# Tuning a nanobody against a DJ-1/PfpI family protein

The target was a DJ-1/PfpI family protein from an Alphaproteobacteria bacterium.

Target sequence: MKKIAEKSRKAAFLVENGFSEIDFLDSSPVLEKEGFFIKIISAENETLKAWNCKDWTQSYAASARLGQAYAWDYDVLVIPGGRRSVEKLKLCPETRAFIGAFISAGQPVIAYNYALELLLSLGLLSGHRVAAPVELAEDIGKAGGVWSDKPAVASAGFLTLTRQESGFSVEIRSFLKKVSLLETADSPRASRISGKDKAA

Starting nanobody, numbered sequentially along the chain: QVKLEESGGGLVQAGGSLRLSCAASGRTSSIGAMGWFRQTPGKERELVAAITLLFGFTHYADSVKGRFTISRDNAKSTVYLQMNSLKPEDTAVYYCAAKGRSIGKEYWGPGTQVTVSS

Predicted starting complex, target first:
Amino acid sequence: MKKIAEKSRKAAFLVENGFSEIDFLDSSPVLEKEGFFIKIISAENETLKAWNCKDWTQSYAASARLGQAYAWDYDVLVIPGGRRSVEKLKLCPETRAFIGAFISAGQPVIAYNYALELLLSLGLLSGHRVAAPVELAEDIGKAGGVWSDKPAVASAGFLTLTRQESGFSVEIRSFLKKVSLLETADSPRASRISGKDKAA
Amino acid sequence: QVKLEESGGGLVQAGGSLRLSCAASGRTSSIGAMGWFRQTPGKERELVAAITLLFGFTHYADSVKGRFTISRDNAKSTVYLQMNSLKPEDTAVYYCAAKGRSIGKEYWGPGTQVTVSS
Repeated sequence: MKKIAEKSRKAAFLVENGFSEIDFLDSSPVLEKEGFFIKIISAENETLKAWNCKDWTQSYAASARLGQAYAWDYDVLVIPGGRRSVEKLKLCPETRAFIGAFISAGQPVIAYNYALELLLSLGLLSGHRVAAPVELAEDIGKAGGVWSDKPAVASAGFLTLTRQESGFSVEIRSFLKKVSLLETADSPRASRISGKDKAA
Repeated sequence: QVKLEESGGGLVQAGGSLRLSCAASGRTSSIGAMGWFRQTPGKERELVAAITLLFGFTHYADSVKGRFTISRDNAKSTVYLQMNSLKPEDTAVYYCAAKGRSIGKEYWGPGTQVTVSS
């Protein structure tokens, strides 16, 4: 019998004022349905206003501040778009360490739209194929990444998303299944290259 | 399939030092981070220190910053906790933990007692 209670699953949403409500509402219900508690992490603010490409929308309460949040406590990181939010996060000194800890531990990251500019500015895209706004394509290439014109790309624990009318619930669910099974593919080239293994 | 084994616990006087070790065996390639938690009777287990294995990002509880240092030896699949300037409040069972790369996978050692006498 285990004497230690099993840890609940948590999804960290890293945001500041002006984050995309569209991206938040695209991902958060899918994660809740998959059993994650949604935790909003902000750099400075107790309450954050979202943006929907035209107007300010709802206010959201932060669950924790970035300076007091630790990546171990969360199981997936989601970074919504929103230029204002991305620009504020770039100015926070703890942003790189928090995101970097997820990446260094091999924990999954979901990033939308202009959040790719945040990852780019932090030097976190080298060696990855990513979906991103086309205006970032040249800079992604210079940083050692590979820009894709597809709306969604999964690459080694990253799911990168632009915008499409249908949203990304299917792609998010598929990604979550894959990252829950990553341990079963210890040597992807050594054990299954000659077989019918079509996992990419 | 990951097994964690702690060593280095014991009794020490306040102001003294101990070094804990945690060796991982089994499917260690599935581990993304390792760390130390501690628990006193009747209280929840709390994070003490953690380190990510690929790039070595560290994190410490506020109560131990400046006194404890976590380090890793990836070749030996081992992490260490150097505990200096120990206080009676540091008395607890110390558990090694590993966070797997798959969502929801955590591995725990059996724990080692650290007792700091005044």

All structures and binding effects described here were computed, and none was measured in an experiment.

## 1. Positions 50 and 107

Valine in place of Ala50 (CDR2) and leucine in place of Tyr107 (CDR3) left predicted affinity essentially unchanged, so the starting nanobody remained the parent sequence. Valine kept alanine's contact with target Trp72 but lost Tyr70, while leucine gave up only a glancing touch on target Glu183.

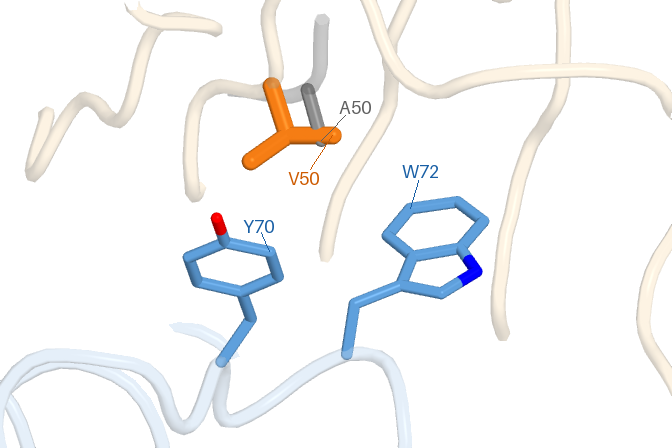
Valine (orange) in place of Ala50 (gray), with target Tyr70 and Trp72 (blue). In every panel, a dashed line is a polar contact in that particular model; the text follows the consensus of the predictions, so the two can differ.

## 2. Positions 59 and 106

With threonine in place of His59 (CDR2) and tryptophan in place of Glu106 (CDR3), predicted affinity fell sharply. Histidine had rested on target Tyr70, and glutamate had formed a salt bridge with target Lys7 and a hydrogen bond to Trp72. The variant could not be placed reliably. Losing the charge pair may have mattered, but neither change was tested alone.

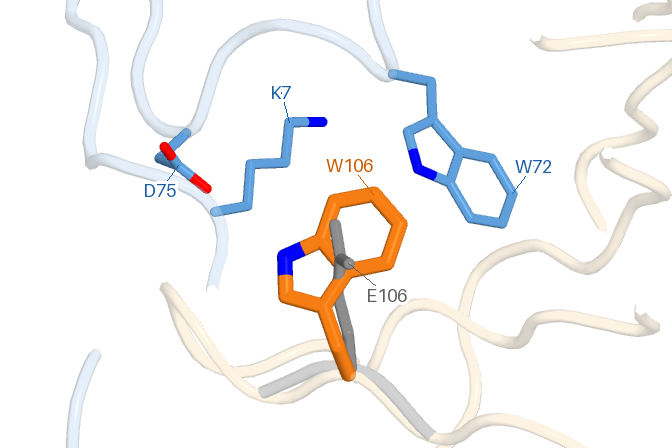
Tryptophan in place of Glu106, overlaid on the parent's pose, with target Lys7, Trp72 and Asp75.

## 3. Positions 32 and 33

Tryptophan in place of Gly32 and methionine in place of Ala33, both in CDR1, were predicted to destabilize the complex greatly. Glycine had grazed target Ser104 and Ala105, and alanine had lain against target Trp72. No dependable binding mode emerged, perhaps because at least one larger side chain lacked room.

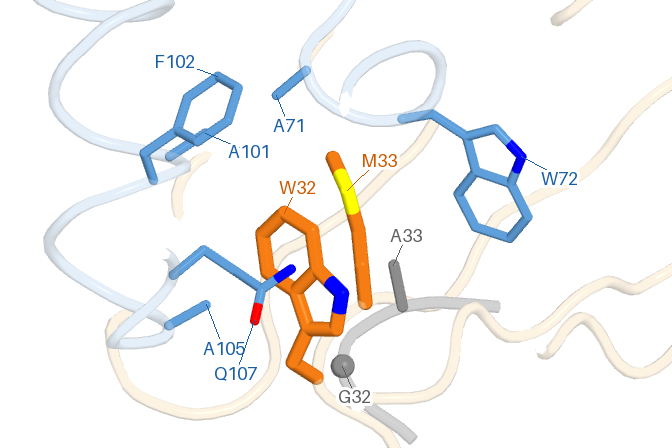
Tryptophan and methionine in place of Gly32 and Ala33, with target Trp72, Ala105 and Gln107.

## 4. Position 103

Glutamate in place of Ile103 (CDR3) lowered predicted affinity. Isoleucine had nestled against target Phe36, Pro108 and Val179, whereas glutamate merely brushed Val179 and Ser180 as the nanobody shifted. This nonpolar patch probably could not compensate a charged group for leaving water.

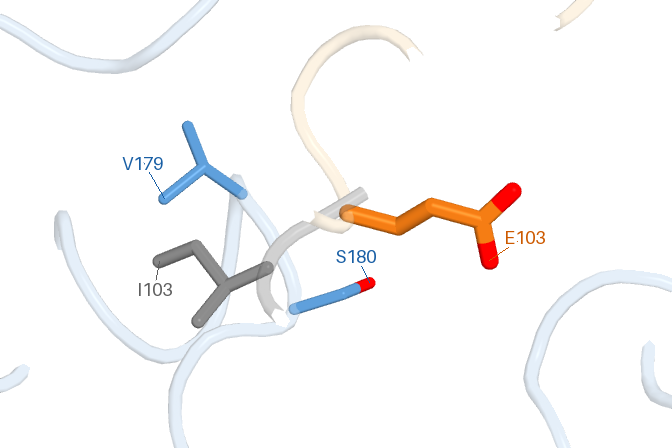
Glutamate in place of Ile103, with the parent overlaid on the new pose beside target Val179 and Ser180.

## 5. Position 32

With isoleucine in place of Gly32 (CDR1), the modelled interface deteriorated severely. Glycine had hardly touched the target, yet replacing it alone left no trustworthy complex. The position may need glycine's small size or its unusual backbone freedom.

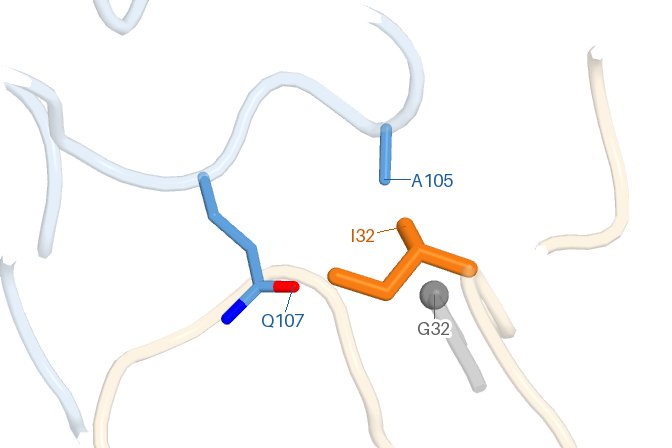
Isoleucine in place of Gly32, with target Ala105 and Gln107.

## 6. Position 57

Tyrosine in place of Phe57 (CDR2) made no appreciable difference to predicted affinity and was not kept. Both rings lay on the target helix at Ala97, Gly100, Ala101 and Ser104. This largely nonpolar surface apparently offered the added hydroxyl little.

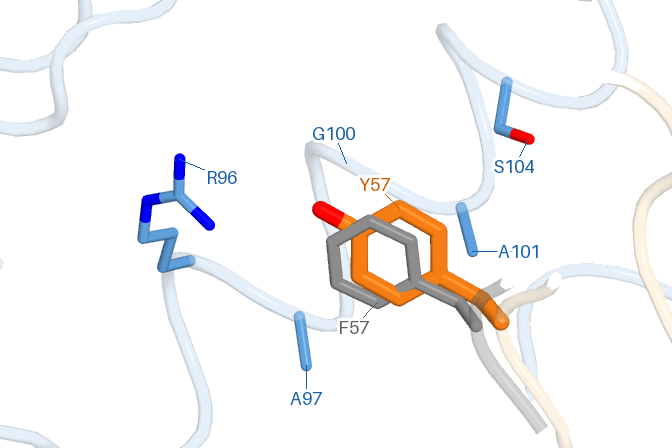
Tyrosine in place of Phe57, with target Ala97, Gly100, Ala101 and Ser104.

## 7. Positions 54 and 105

Threonine in place of Leu54 (CDR2), together with tyrosine in place of Lys105 (CDR3), caused a steep fall in predicted affinity. Leucine had leaned on target Ser104, and lysine had only skimmed target Glu183. These modest contacts did not explain why the variant lacked a reliable pose.

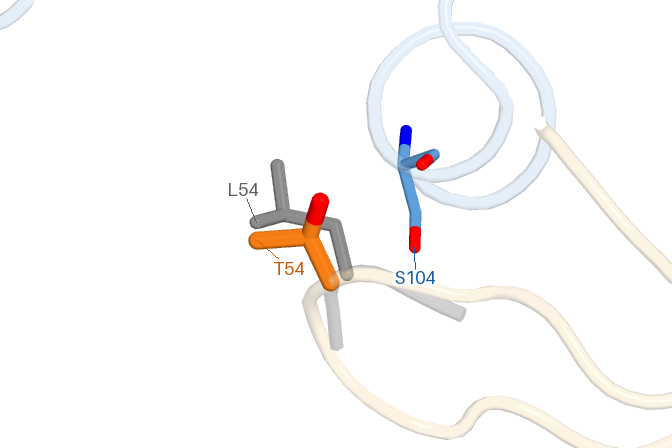
Threonine in place of Leu54, overlaid on the parent's pose, with target Ser104.

## 8. Positions 54 and 100

Isoleucine in place of Leu54 (CDR2) and aspartate in place of the binder's Gly100 (CDR3) were predicted to destabilize the complex. Isoleucine still met target Ser104, but aspartate lost glycine's backbone hydrogen bond to target Gln107. Nearby, binder Lys99 and Ser102 lost hydrogen bonds to the target backbone. This suggested a disturbed CDR3, although either change could have contributed.

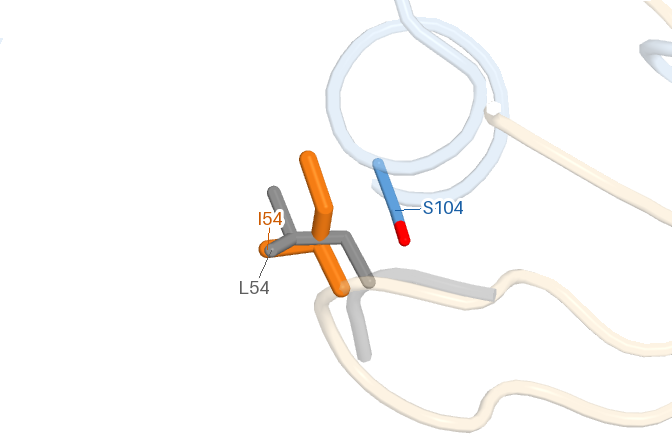
Isoleucine in place of Leu54, with target Ser104.

## 9. Positions 33 and 57

With isoleucine in place of both Ala33 (CDR1) and Phe57 (CDR2), predicted affinity rose, and this variant became the parent sequence. Where alanine had met only target Trp72, Ile33 also reached Ala71 and Ala105. Binder Ile57 stayed on the target helix, giving up Ser104 and gaining a backbone hydrogen bond to target Tyr70 as the pose shifted. Branched nonpolar side chains may have fitted these shallow surfaces better, outweighing contacts lost elsewhere, but the credit could not be divided.

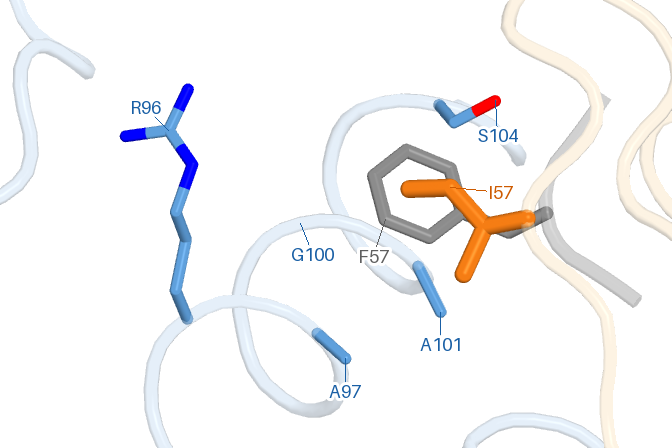
Isoleucine in place of Phe57, with target Ala97, Gly100, Ala101 and Ser104.

## 10. Positions 27 and 102

Serine in place of Arg27 (CDR1) and isoleucine in place of Ser102 (CDR3) reduced predicted affinity. In the new parent, arginine had formed a salt bridge with target Asp186, which short, neutral serine could not replace. Ile102 touched target Leu182 and Glu183 but lost a backbone hydrogen bond to the latter. The added packing seemingly did not repay these polar losses.

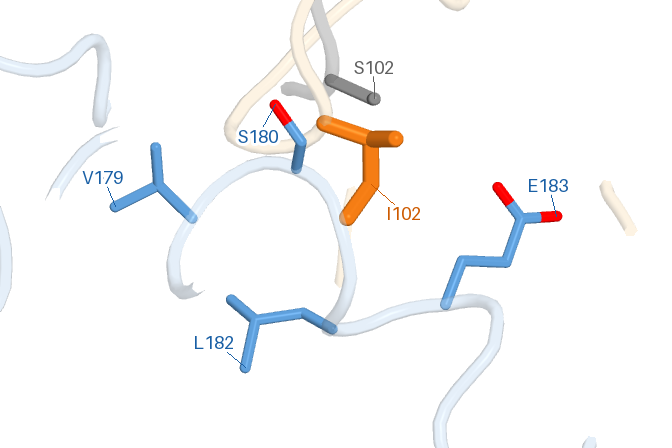
Isoleucine in place of Ser102, with target Val179, Ser180, Leu182 and Glu183.

## 11. Position 56

With leucine in place of Gly56 (CDR2), the modelled interface deteriorated. Both residues only grazed target Ser104, so the contacts gave no explanation. The pose shifted, possibly because the loop preferred a turn that glycine adopts more easily.

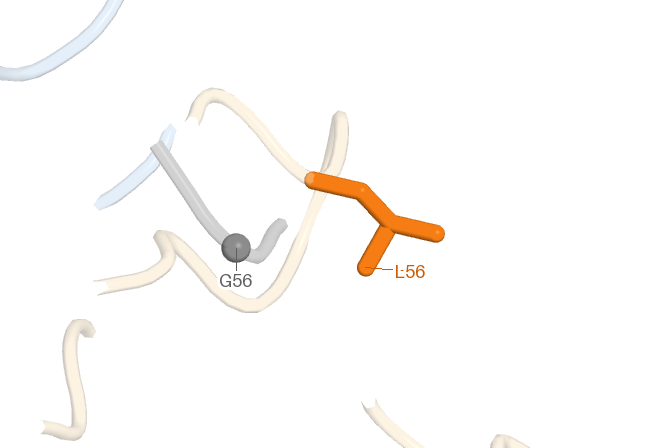
Leucine in place of Gly56, with no target residue near enough to show.

## 12. Positions 32 and 57

Alanine in place of Gly32 (CDR1) and proline in place of Ile57 (CDR2) were predicted to destabilize the complex severely. Glycine had sat near target Ala105, and isoleucine had covered the target helix and made a backbone hydrogen bond to Tyr70. No convincing pose remained. Even a methyl group may have crowded position 32, or proline, rigid and lacking an amide hydrogen, may have distorted CDR2.

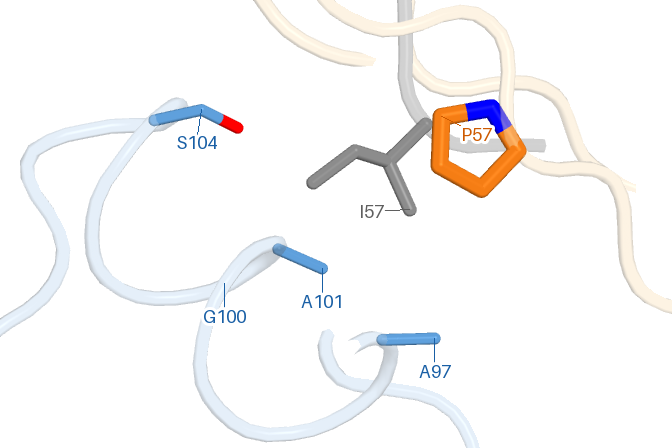
Proline in place of Ile57, with target Ala97, Gly100, Ala101 and Ser104.

## 13. Position 103

Leucine in place of Ile103 (CDR3) raised predicted affinity and was carried into the parent sequence. Leucine kept contact with target Phe36, Asp75 and Pro108, added Val179, and exchanged packing against Arg9 for a backbone hydrogen bond. The backbones of binder Ser102 and target Gly106 also formed a hydrogen bond. Leucine branches farther from the backbone than isoleucine, which plausibly let it settle better into this nonpolar patch.

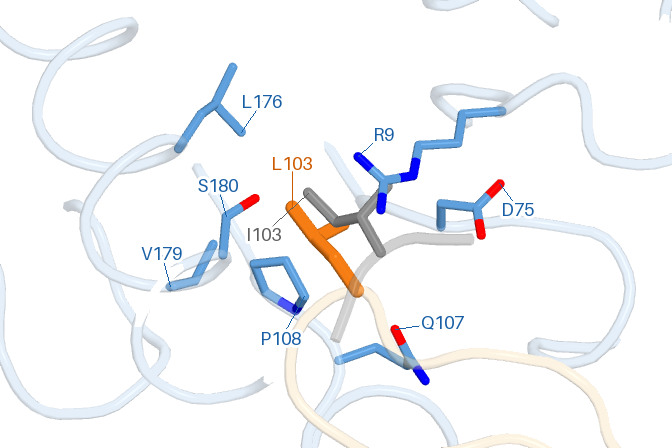
Leucine in place of Ile103, with target Arg9, Asp75, Pro108 and Val179.

## 14. Positions 29 and 55

With phenylalanine in place of Ser29 (CDR1) and glutamate in place of Phe55 (CDR2), predicted affinity fell steeply. Position 29 made no lasting contact before or after, and glutamate preserved the packing and backbone hydrogen bond at target Ser104, so local contacts did not explain the fall. The nanobody shifted, however, parting its Leu103 from target Val179 and breaking its Ser102 hydrogen bond to target Gly106.

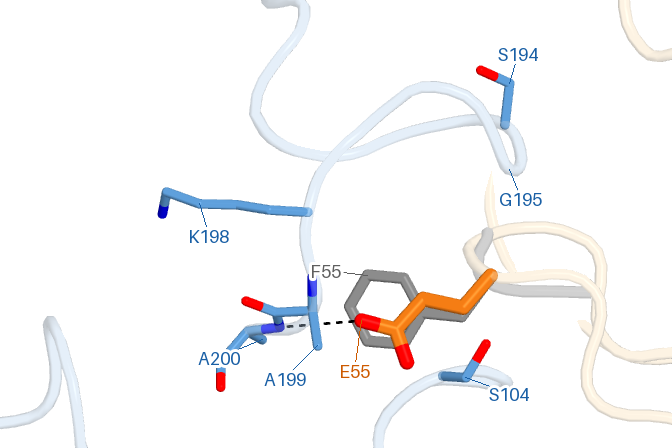
Glutamate in place of Phe55, with the parent overlaid on the new pose beside target Ser104, Ser194 and Lys198.

## 15. Positions 55 and 59

Leucine in place of Phe55 and methionine in place of His59, both in CDR2, were predicted to stabilize the complex and were kept. Leucine retained phenylalanine's interactions with target Ser104. Histidine had touched target Gln68 and Tyr70, whereas methionine lay on Tyr70 and Ala71. Binder Leu47 regained target Tyr70, while binder Ala50 and Thr52 lost interactions with it. Flexible, nonpolar methionine may have suited this surface, though its effect was not separated from leucine's.

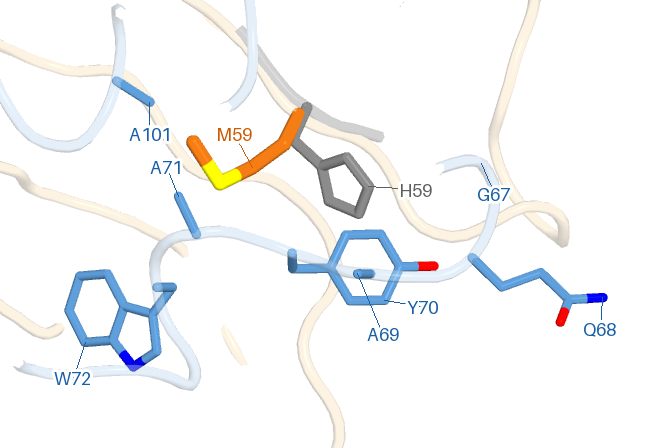
Methionine in place of His59, with target Gln68, Tyr70, Ala71 and Trp72.

## The resulting design and its lessons

The best design combined Ile33, Leu55, Ile57, Met59 and Leu103, and its predicted affinity was far above that of the starting nanobody.

Final sequence: QVKLEESGGGLVQAGGSLRLSCAASGRTSSIGIMGWFRQTPGKERELVAAITLLLGITMYADSVKGRFTISRDNAKSTVYLQMNSLKPEDTAVYYCAAKGRSLGKEYWGPGTQVTVSS

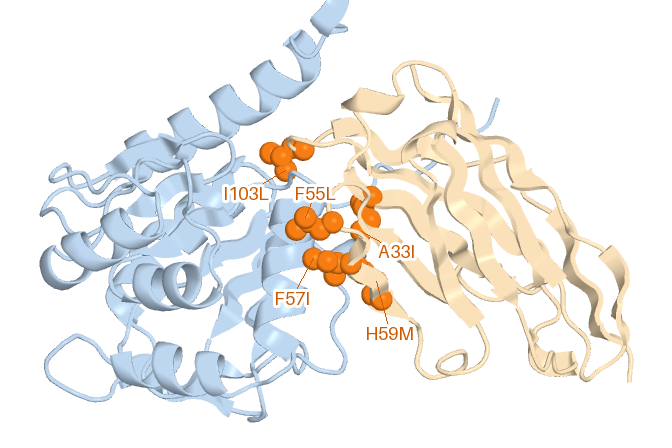
The final complex, with the target pale blue, the binder pale orange and the changed side chains as orange spheres.

The predictions favored medium-sized nonpolar side chains on three target surfaces. Around target Tyr70, Ala71 and Trp72, these were binder Ile33 and Met59, supported by framework Phe37 and Leu47. Along the target helix from Gly100 to Ala105, they were binder Leu54, Leu55 and Ile57. At target Phe36, Pro108 and Val179, the choice was binder Leu103, the only improvement tested alone.

The favored design also kept polar anchors: binder Lys99 paired with target Asp75, binder Thr52 hydrogen-bonded to target Ser104, and the CDR3 backbone bonded to target Gly106 and Gln107.

The predictions argued against replacing binder Gly32 or Gly56 with bulky residues, and against negative charge at binder position 103. More tentatively, because those changes came in pairs, they disfavored acidic residues at binder positions 55 and 100, proline at 57, and removing the binder's Arg27 or Glu106.